Client: The target is the sulfur carrier protein ThiS from Verrucomicrobiota, with this sequence: MKIVANSKELNVEEQTTISELISSLGKNPMRCVVELNGEAMPYSKFANINLKEGDILEIMQIVAGG

The starting nanobody is: DVQLVESGGGSVQAGGSLRLSCAASGRDFSILRMAWFRQAPGKEREFVVAIRVSTGTASYADSVKGRFTISVDNAKDTVYLQMNSLKPEDTAVYYCAASSSVILTEEDFAYWGLGTQVTVSS

Here is the predicted structure of the unmutated complex.
Amino acid sequence: MKIVANSKELNVEEQTTISELISSLGKNPMRCVVELNGEAMPYSKFANINLKEGDILEIMQIVAGG
Amino acid sequence: DVQLVESGGGSVQAGGSLRLSCAASGRDFSILRMAWFRQAPGKEREFVVAIRVSTGTASYADSVKGRFTISVDNAKDTVYLQMNSLKPEDTAVYYCAASSSVILTEEDFAYWGLGTQVTVSS
Repeated sequence: MKIVANSKELNVEEQTTISELISSLGKNPMRCVVELNGEAMPYSKFANINLKEGDILEIMQIVAGG
Repeated sequence: DVQLVESGGGSVQAGGSLRLSCAASGRDFSILRMAWFRQAPGKEREFVVAIRVSTGTASYADSVKGRFTISVDNAKDTVYLQMNSLKPEDTAVYYCAASSSVILTEEDFAYWGLGTQVTVSS
């Protein structure tokens, strides 16, 4: 299925979760802030939300300072 | 490393069927995503279908939905592609590929077979 992540179109597996996408992008889901179709998604939902055709995500990894 | 060996290619008339096989060896089959790509002469290689081996979840390109079916035989570490209602535009070399990522872009597949020719005559 086709989705857009950080303004880039990606072809991903059916039933891909937000958590799986983040991990495949080389990021740590525990350190990411996500908007799905303009709605902020809490970390507690990353493993439970399956992406759909045409979904638009903005994914930002928090780089903690100390 | 993963070795992938395709088989089952051949020539058929439009409307016919073929079944391709891809045998995998060298790594734990259950963690793989297995895919078929195809390349027609003079064209770029394109995604056809992928399956997550652990769940059996399949993802099809729009051009083959309803005509092609992917399946897995875990006892033989093999995926099959059943191709029905074949059209001349399905003529291509079909490549088996393997990855551990949910991203199905060609560049995310690290392991490739040598390909098997499928020819569909009108």

Consultant: However plausible they seem, the structures and binding effects here are all computed, not measured.

Client: Numbering each chain sequentially, what does S59R+S101L do in the nanobody?

Consultant: Predicted affinity decreases sharply. In the starting design, Ser59 in CDR2 hydrogen-bonds to the backbone of target Glu14, and Ser101 in CDR3 to target Ser24. Both replacements swap a small hydroxyl-bearing side chain for something bulkier, and the mutant has no reliably modelled position on the target. Either could be responsible.

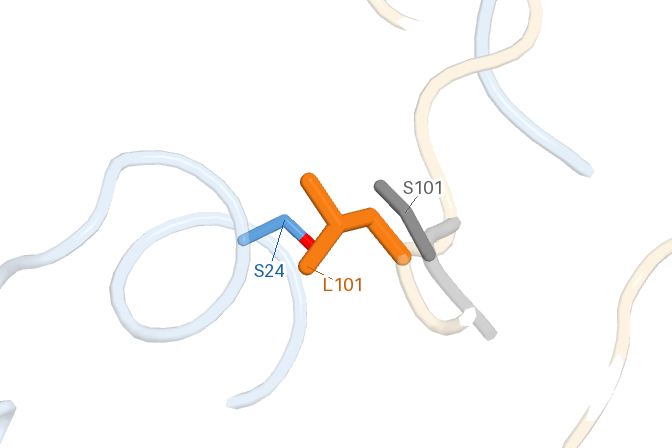
S101L beside target Ser24, with the old side chain in gray, the new one in orange and target residues in blue. These views use one predicted model apiece and draw its polar contacts as dashes; the text follows the consensus of the predictions, so the two can differ.

Client: What about R52S+V102I?

Consultant: This mutant comes out behind in the prediction. Arg52 in CDR2 forms salt bridges with target Glu13 and Glu20, whereas a short, neutral serine only grazes Glu13. In CDR3, Ile102 keeps valine's backbone pairing with target Glu13, but trades packing against Thr16 and Glu20 for Val12 and Ser24. The hydrogen bonds from binder positions 101 and 102 to Ser24 disappear. Binder Thr105 gains hydrogen bonds to the backbone of target Asn11, apparently too little to compensate.

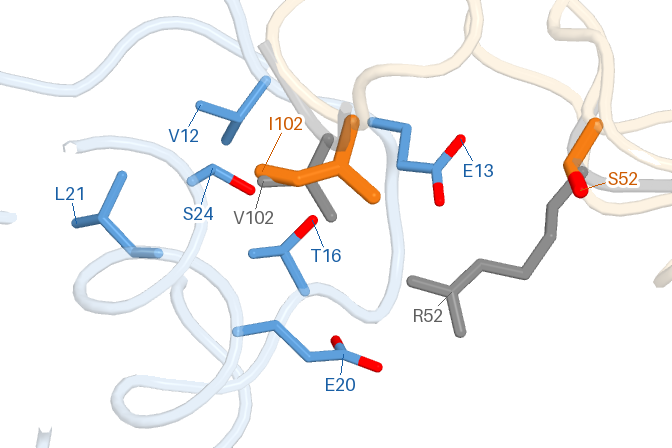
R52S and V102I with target Val12, Glu13, Thr16, Glu20, Leu21 and Ser24.

Client: How does S101P+V102A fare?

Consultant: It gives a large predicted loss, and the binding arrangement becomes uncertain. The binder's Val102 normally nestles against target Glu13, Thr16 and Glu20, while its backbone bonds to Glu13 and Ser24. Alanine would fill less of that space. Proline at 101 removes the hydroxyl and restricts the loop's shape, so both replacements are plausible causes.

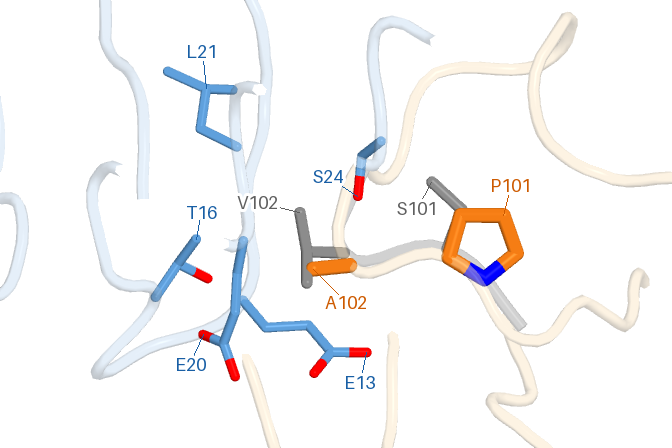
S101P and V102A with target Glu13, Thr16, Glu20, Leu21 and Ser24.

Client: And S59F by itself?

Consultant: Predicted binding is much weaker, with no dependable complex to inspect. Here one replacement is enough. Phenylalanine cannot make serine's side-chain hydrogen bond to the backbone of target Glu14, and its ring may be too big to sit so close to the target's main chain.

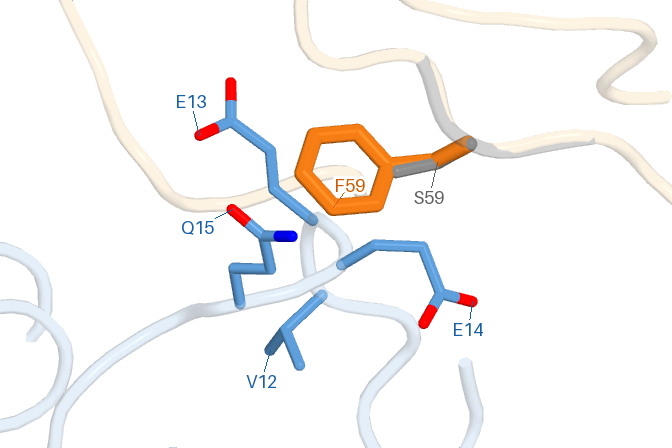
S59F laid onto the earlier design's pose, near target Val12, Glu13, Glu14 and Gln15.

Client: What happens with S59K+L104N?

Consultant: The mutant falls far behind in the prediction. Leu104 in CDR3 lies along target Asn11, Val12 and Glu13, pairing its backbone with Asn11. Asparagine offers a polar group in place of that greasy surface, while lysine removes the serine at 59. No convincing complex emerges, so nothing suggests that lysine profits from the nearby target glutamates.

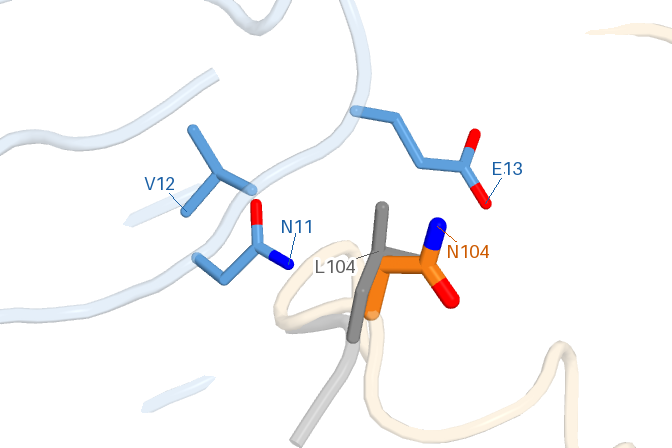
L104N with target Asn11, Val12 and Glu13.

Client: Suppose the only replacement is L104H.

Consultant: Predicted affinity drops steeply, and the nanobody's placement is unresolved. Histidine has the backbone atoms needed to pair with target Asn11, so the side chain is the likely problem. A flat, polar ring probably fits the stretch from Asn11 to Glu13 less well than leucine's branched hydrocarbon.

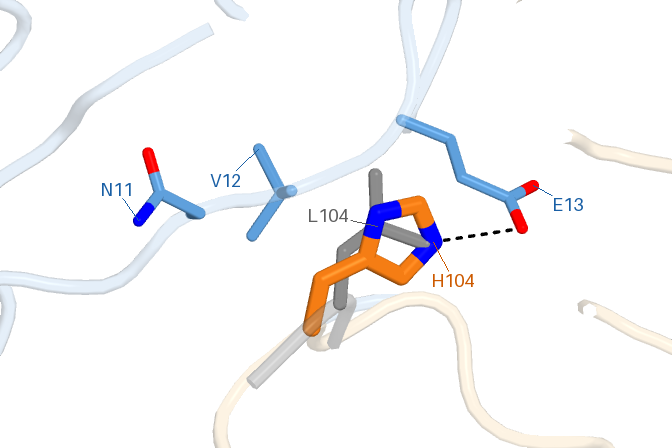
L104H with target Asn11, Val12 and Glu13.

Client: What is the result for I103L+L104D?

Consultant: A large predicted loss, without a trustworthy bound structure. The binder's Ile103 rests against Ser24 and Leu25 in the target helix, and leucine would keep the hydrophobicity but alter the shape. Aspartate at 104 would bring a negative charge close to target Glu13. That looks the harsher replacement, but this pair cannot tell us whether Leu103 is tolerated.

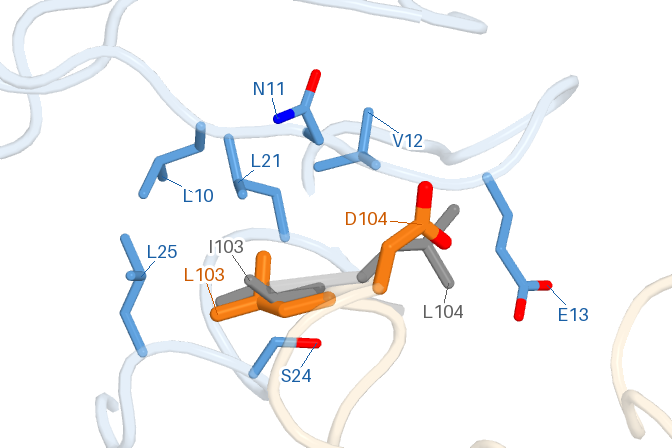
I103L and L104D with target Leu10, Asn11, Val12, Glu13, Leu21, Ser24 and Leu25.

Client: How about D108E?

Consultant: Predicted affinity increases, and this mutant becomes the parent sequence. Asp108 in CDR3 has no consistent contact with the target. Glutamate keeps the charge and reaches one carbon farther, just brushing target Ser24. So faint a contact doesn't really explain the gain.

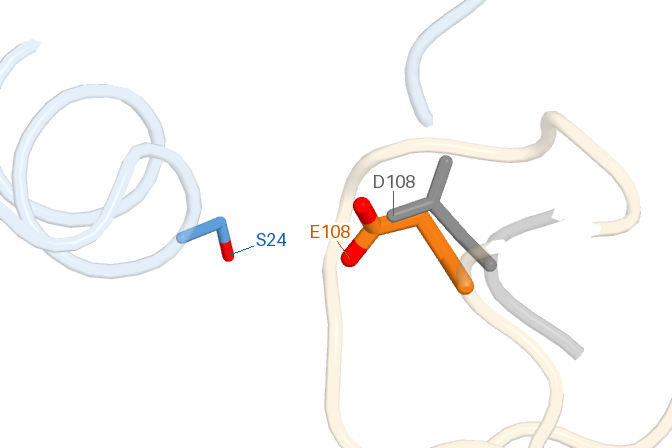
D108E beside target Ser24.

Client: On that background, what does T57S+S59H do?

Consultant: It makes predicted binding far weaker. Thr57 in CDR2 leans against target Glu14 and Gln15, and serine, a methyl group smaller, no longer holds those contacts. His59 loses the hydrogen bond to the Glu14 backbone and merely skims target Asn11. CDR2 thus gives up two holds on the same target loop, and their costs cannot be separated.

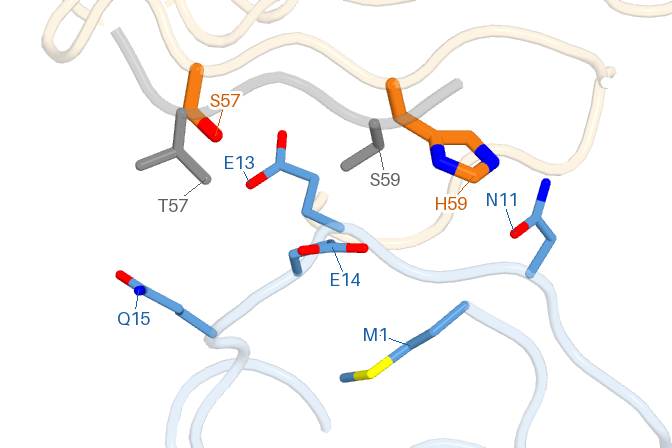
T57S and S59H with target Met1, Asn11, Glu13, Glu14 and Gln15.

Client: What about R33W+V102F?

Consultant: That pair comes out well behind in the prediction, and its position on the target is in doubt. Arg33 in CDR1 lies against target Glu13 and forms a salt bridge with it, which neutral tryptophan cannot do. Phenylalanine at 102 may also crowd the space that valine occupies between target Glu13, Thr16 and Glu20.

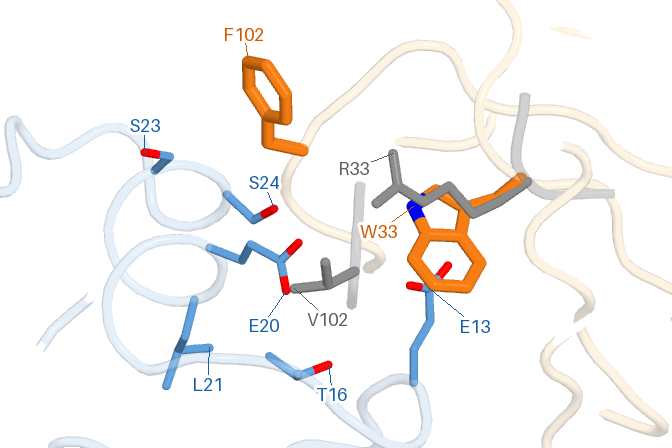
R33W and V102F laid onto the earlier design's pose, with target Glu13, Thr16, Glu20, Leu21, Ser23 and Ser24.

Client: And R52T alone?

Consultant: Predicted affinity decreases greatly, and no binding mode is well supported. Threonine has neither the reach nor the charge to bridge target Glu13 and Glu20, which suggests that the binder's arginine is an important anchor. The earlier mutant with serine here also lost ground, though the contacts don't explain why it lost less.

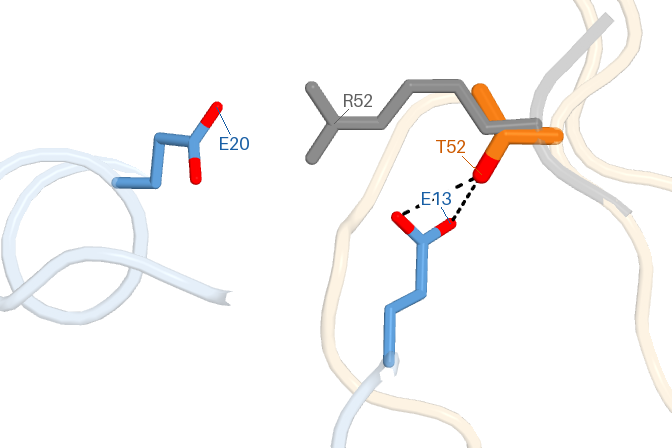
R52T with target Glu13 and Glu20.

Client: What comes of A58P+T105E?

Consultant: A predicted gain, so both replacements join D108E in the parent sequence. Thr105 in CDR3 makes only glancing contact with target Asn11. The longer glutamate packs against target Leu10 and hydrogen-bonds to the Asn11 backbone, and binder Ile103 now reaches Leu10 too. In CDR2, Pro58 just grazes target Glu14, as alanine does. The new contacts point toward Glu105, but proline could contribute by stiffening its loop, and neither appears alone.

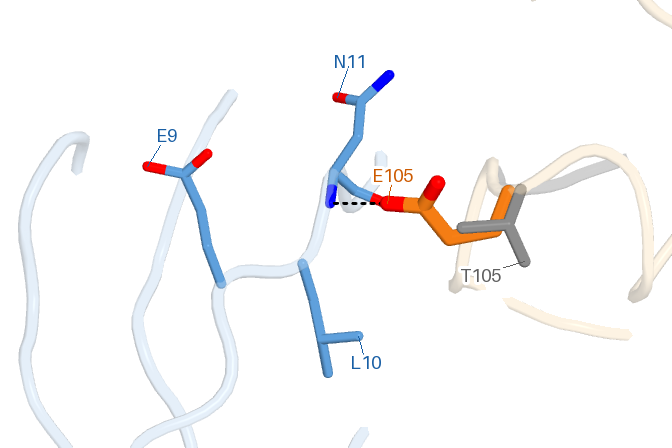
T105E with target Glu9, Leu10 and Asn11.

Client: How does M34I+T57V compare with that?

Consultant: It comes out ahead in the prediction, and both replacements are carried forward. In the parent sequence, Thr57 now packs against only target Gln15. Valine, similar in shape but with a methyl in place of the hydroxyl, covers both Glu14 and Gln15, perhaps favoring the hydrocarbon parts of those polar residues. Position 34 in CDR1 makes no regular target contact with either side chain, although an indirect contribution remains possible.

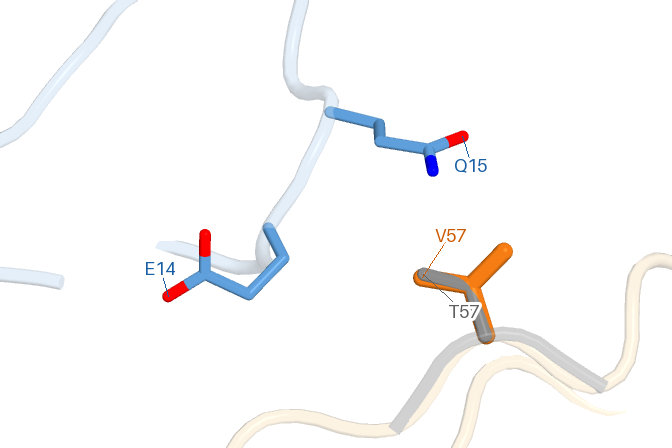
T57V with target Glu14 and Gln15.

Client: What does S59G do?

Consultant: Predicted binding is weaker. Glycine loses the hydrogen bond to the backbone of target Glu14 and keeps only a faint contact there. It adds no bulk, so the hydroxyl itself probably matters, though extra loop flexibility could play a part. The loss is milder than in the mutants with larger residues at 59, consistent with a tight space.

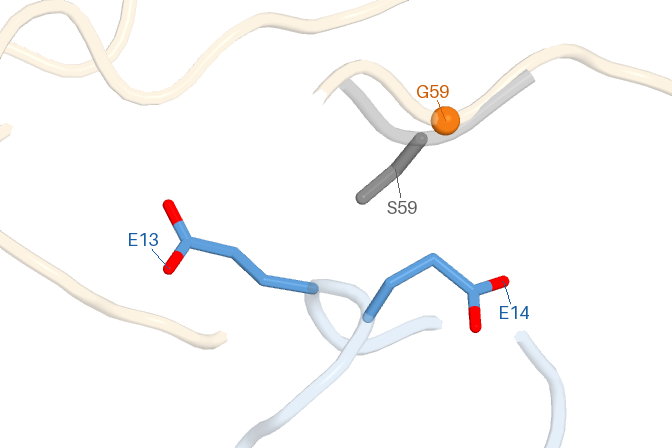
S59G with target Glu13 and Glu14.

Client: And R52Y+S101Y?

Consultant: The predicted loss is large, and the model cannot place the nanobody with any assurance. Tyrosine at 52 lacks the charge for salt bridges to target Glu13 and Glu20. At 101 it retains a hydroxyl, but at the far end of a ring, probably out of position for serine's bond to target Ser24. Either replacement could account for the result.

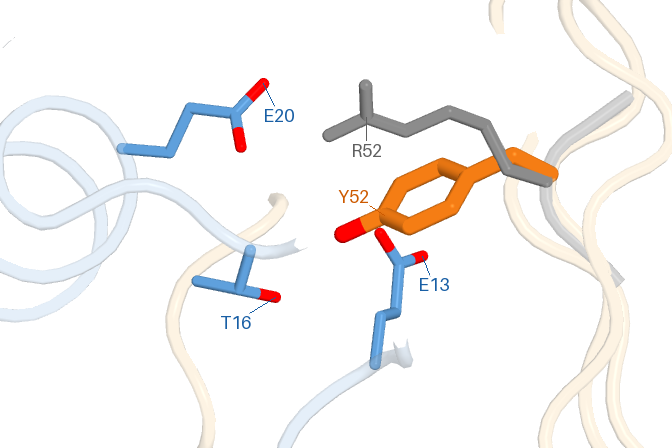
R52Y laid onto the earlier design's pose, with target Glu13, Thr16 and Glu20.

Client: What is the effect of L104V?

Consultant: Predicted affinity falls a long way. Valine keeps the backbone pairing with target Asn11 and still packs against Asn11 and Glu13, but no longer against Val12. Elsewhere, binder Ile103 and Glu105 lose their packing with target Leu10, and Val57 with Glu14, although Glu105 gains a hydrogen bond to Asn11. Hydrophobicity alone seems insufficient: leucine's length and shape may help seat the surrounding residues.

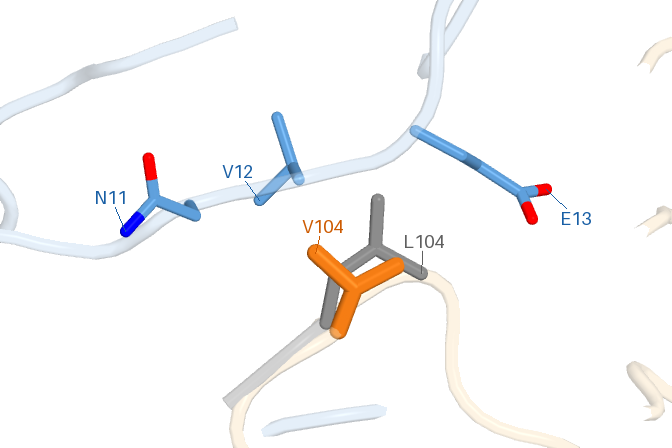
L104V with target Asn11, Val12 and Glu13.

Client: What about I103T?

Consultant: This mutant ends up far behind in the prediction. The binder's Ile103 fits against target Leu10, Leu21, Ser24 and Leu25, a largely hydrophobic patch between strand and helix. Smaller, more polar threonine only skims Asn11, Val12, Leu21 and Ser24. Binder Ser101 and Val102 also lose their hydrogen bonds to Ser24, suggesting that isoleucine holds this part of CDR3 against the helix.

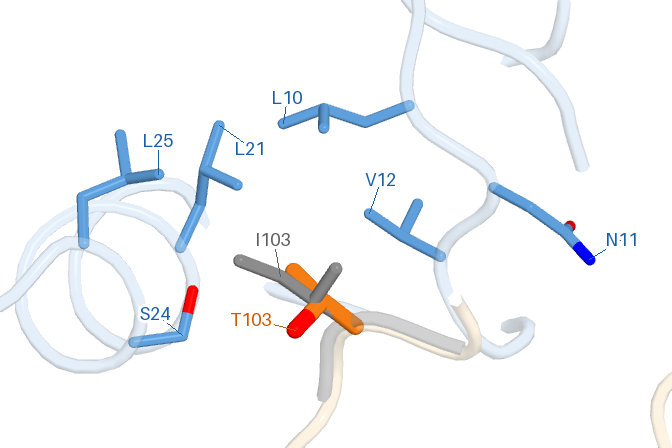
I103T with target Leu10, Asn11, Val12, Leu21, Ser24 and Leu25.

Client: Which design is best overall?

Consultant: The one carrying M34I+T57V+A58P+T105E+D108E. Its predicted binding is much stronger than the starting design's, and its interface is modelled with confidence. Its sequence is: DVQLVESGGGSVQAGGSLRLSCAASGRDFSILRIAWFRQAPGKEREFVVAIRVSTGVPSYADSVKGRFTISVDNAKDTVYLQMNSLKPEDTAVYYCAASSSVILEEEEFAYWGLGTQVTVSS

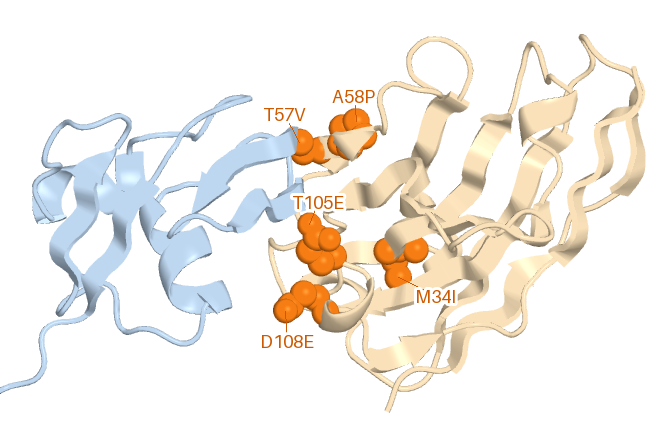
The whole final complex, with the target in pale blue, the binder in pale orange and the side chains that differ from the start as orange spheres.

Client: So what does this target want from a binder?

Consultant: The predictions favor a CDR3 whose backbone pairs with target Asn11 and Glu13, carrying closely fitted hydrophobic side chains: Val102 against Glu13, Thr16 and Glu20, Ile103 in the leucine-rich patch, and Leu104 along Asn11 to Glu13. They favor positive charge facing the target's glutamates, with Arg33 at Glu13 and Arg52 bridging Glu13 and Glu20. Small hydroxyl side chains suit binder positions 59 and 101, which bond to the target's Glu14 backbone and Ser24 respectively. The evidence for positions 33, 101 and 102 is less direct, since they only change in pairs.

The predicted gains come around the edge of this core, from Glu108 and from the pairs that include Val57, against target Glu14 and Gln15, and Glu105, against target Leu10 and Asn11. What the predictions discourage is removing the arginine at 52, enlarging or deleting the side chain at 59, and putting shorter or more polar residues at 103 or 104.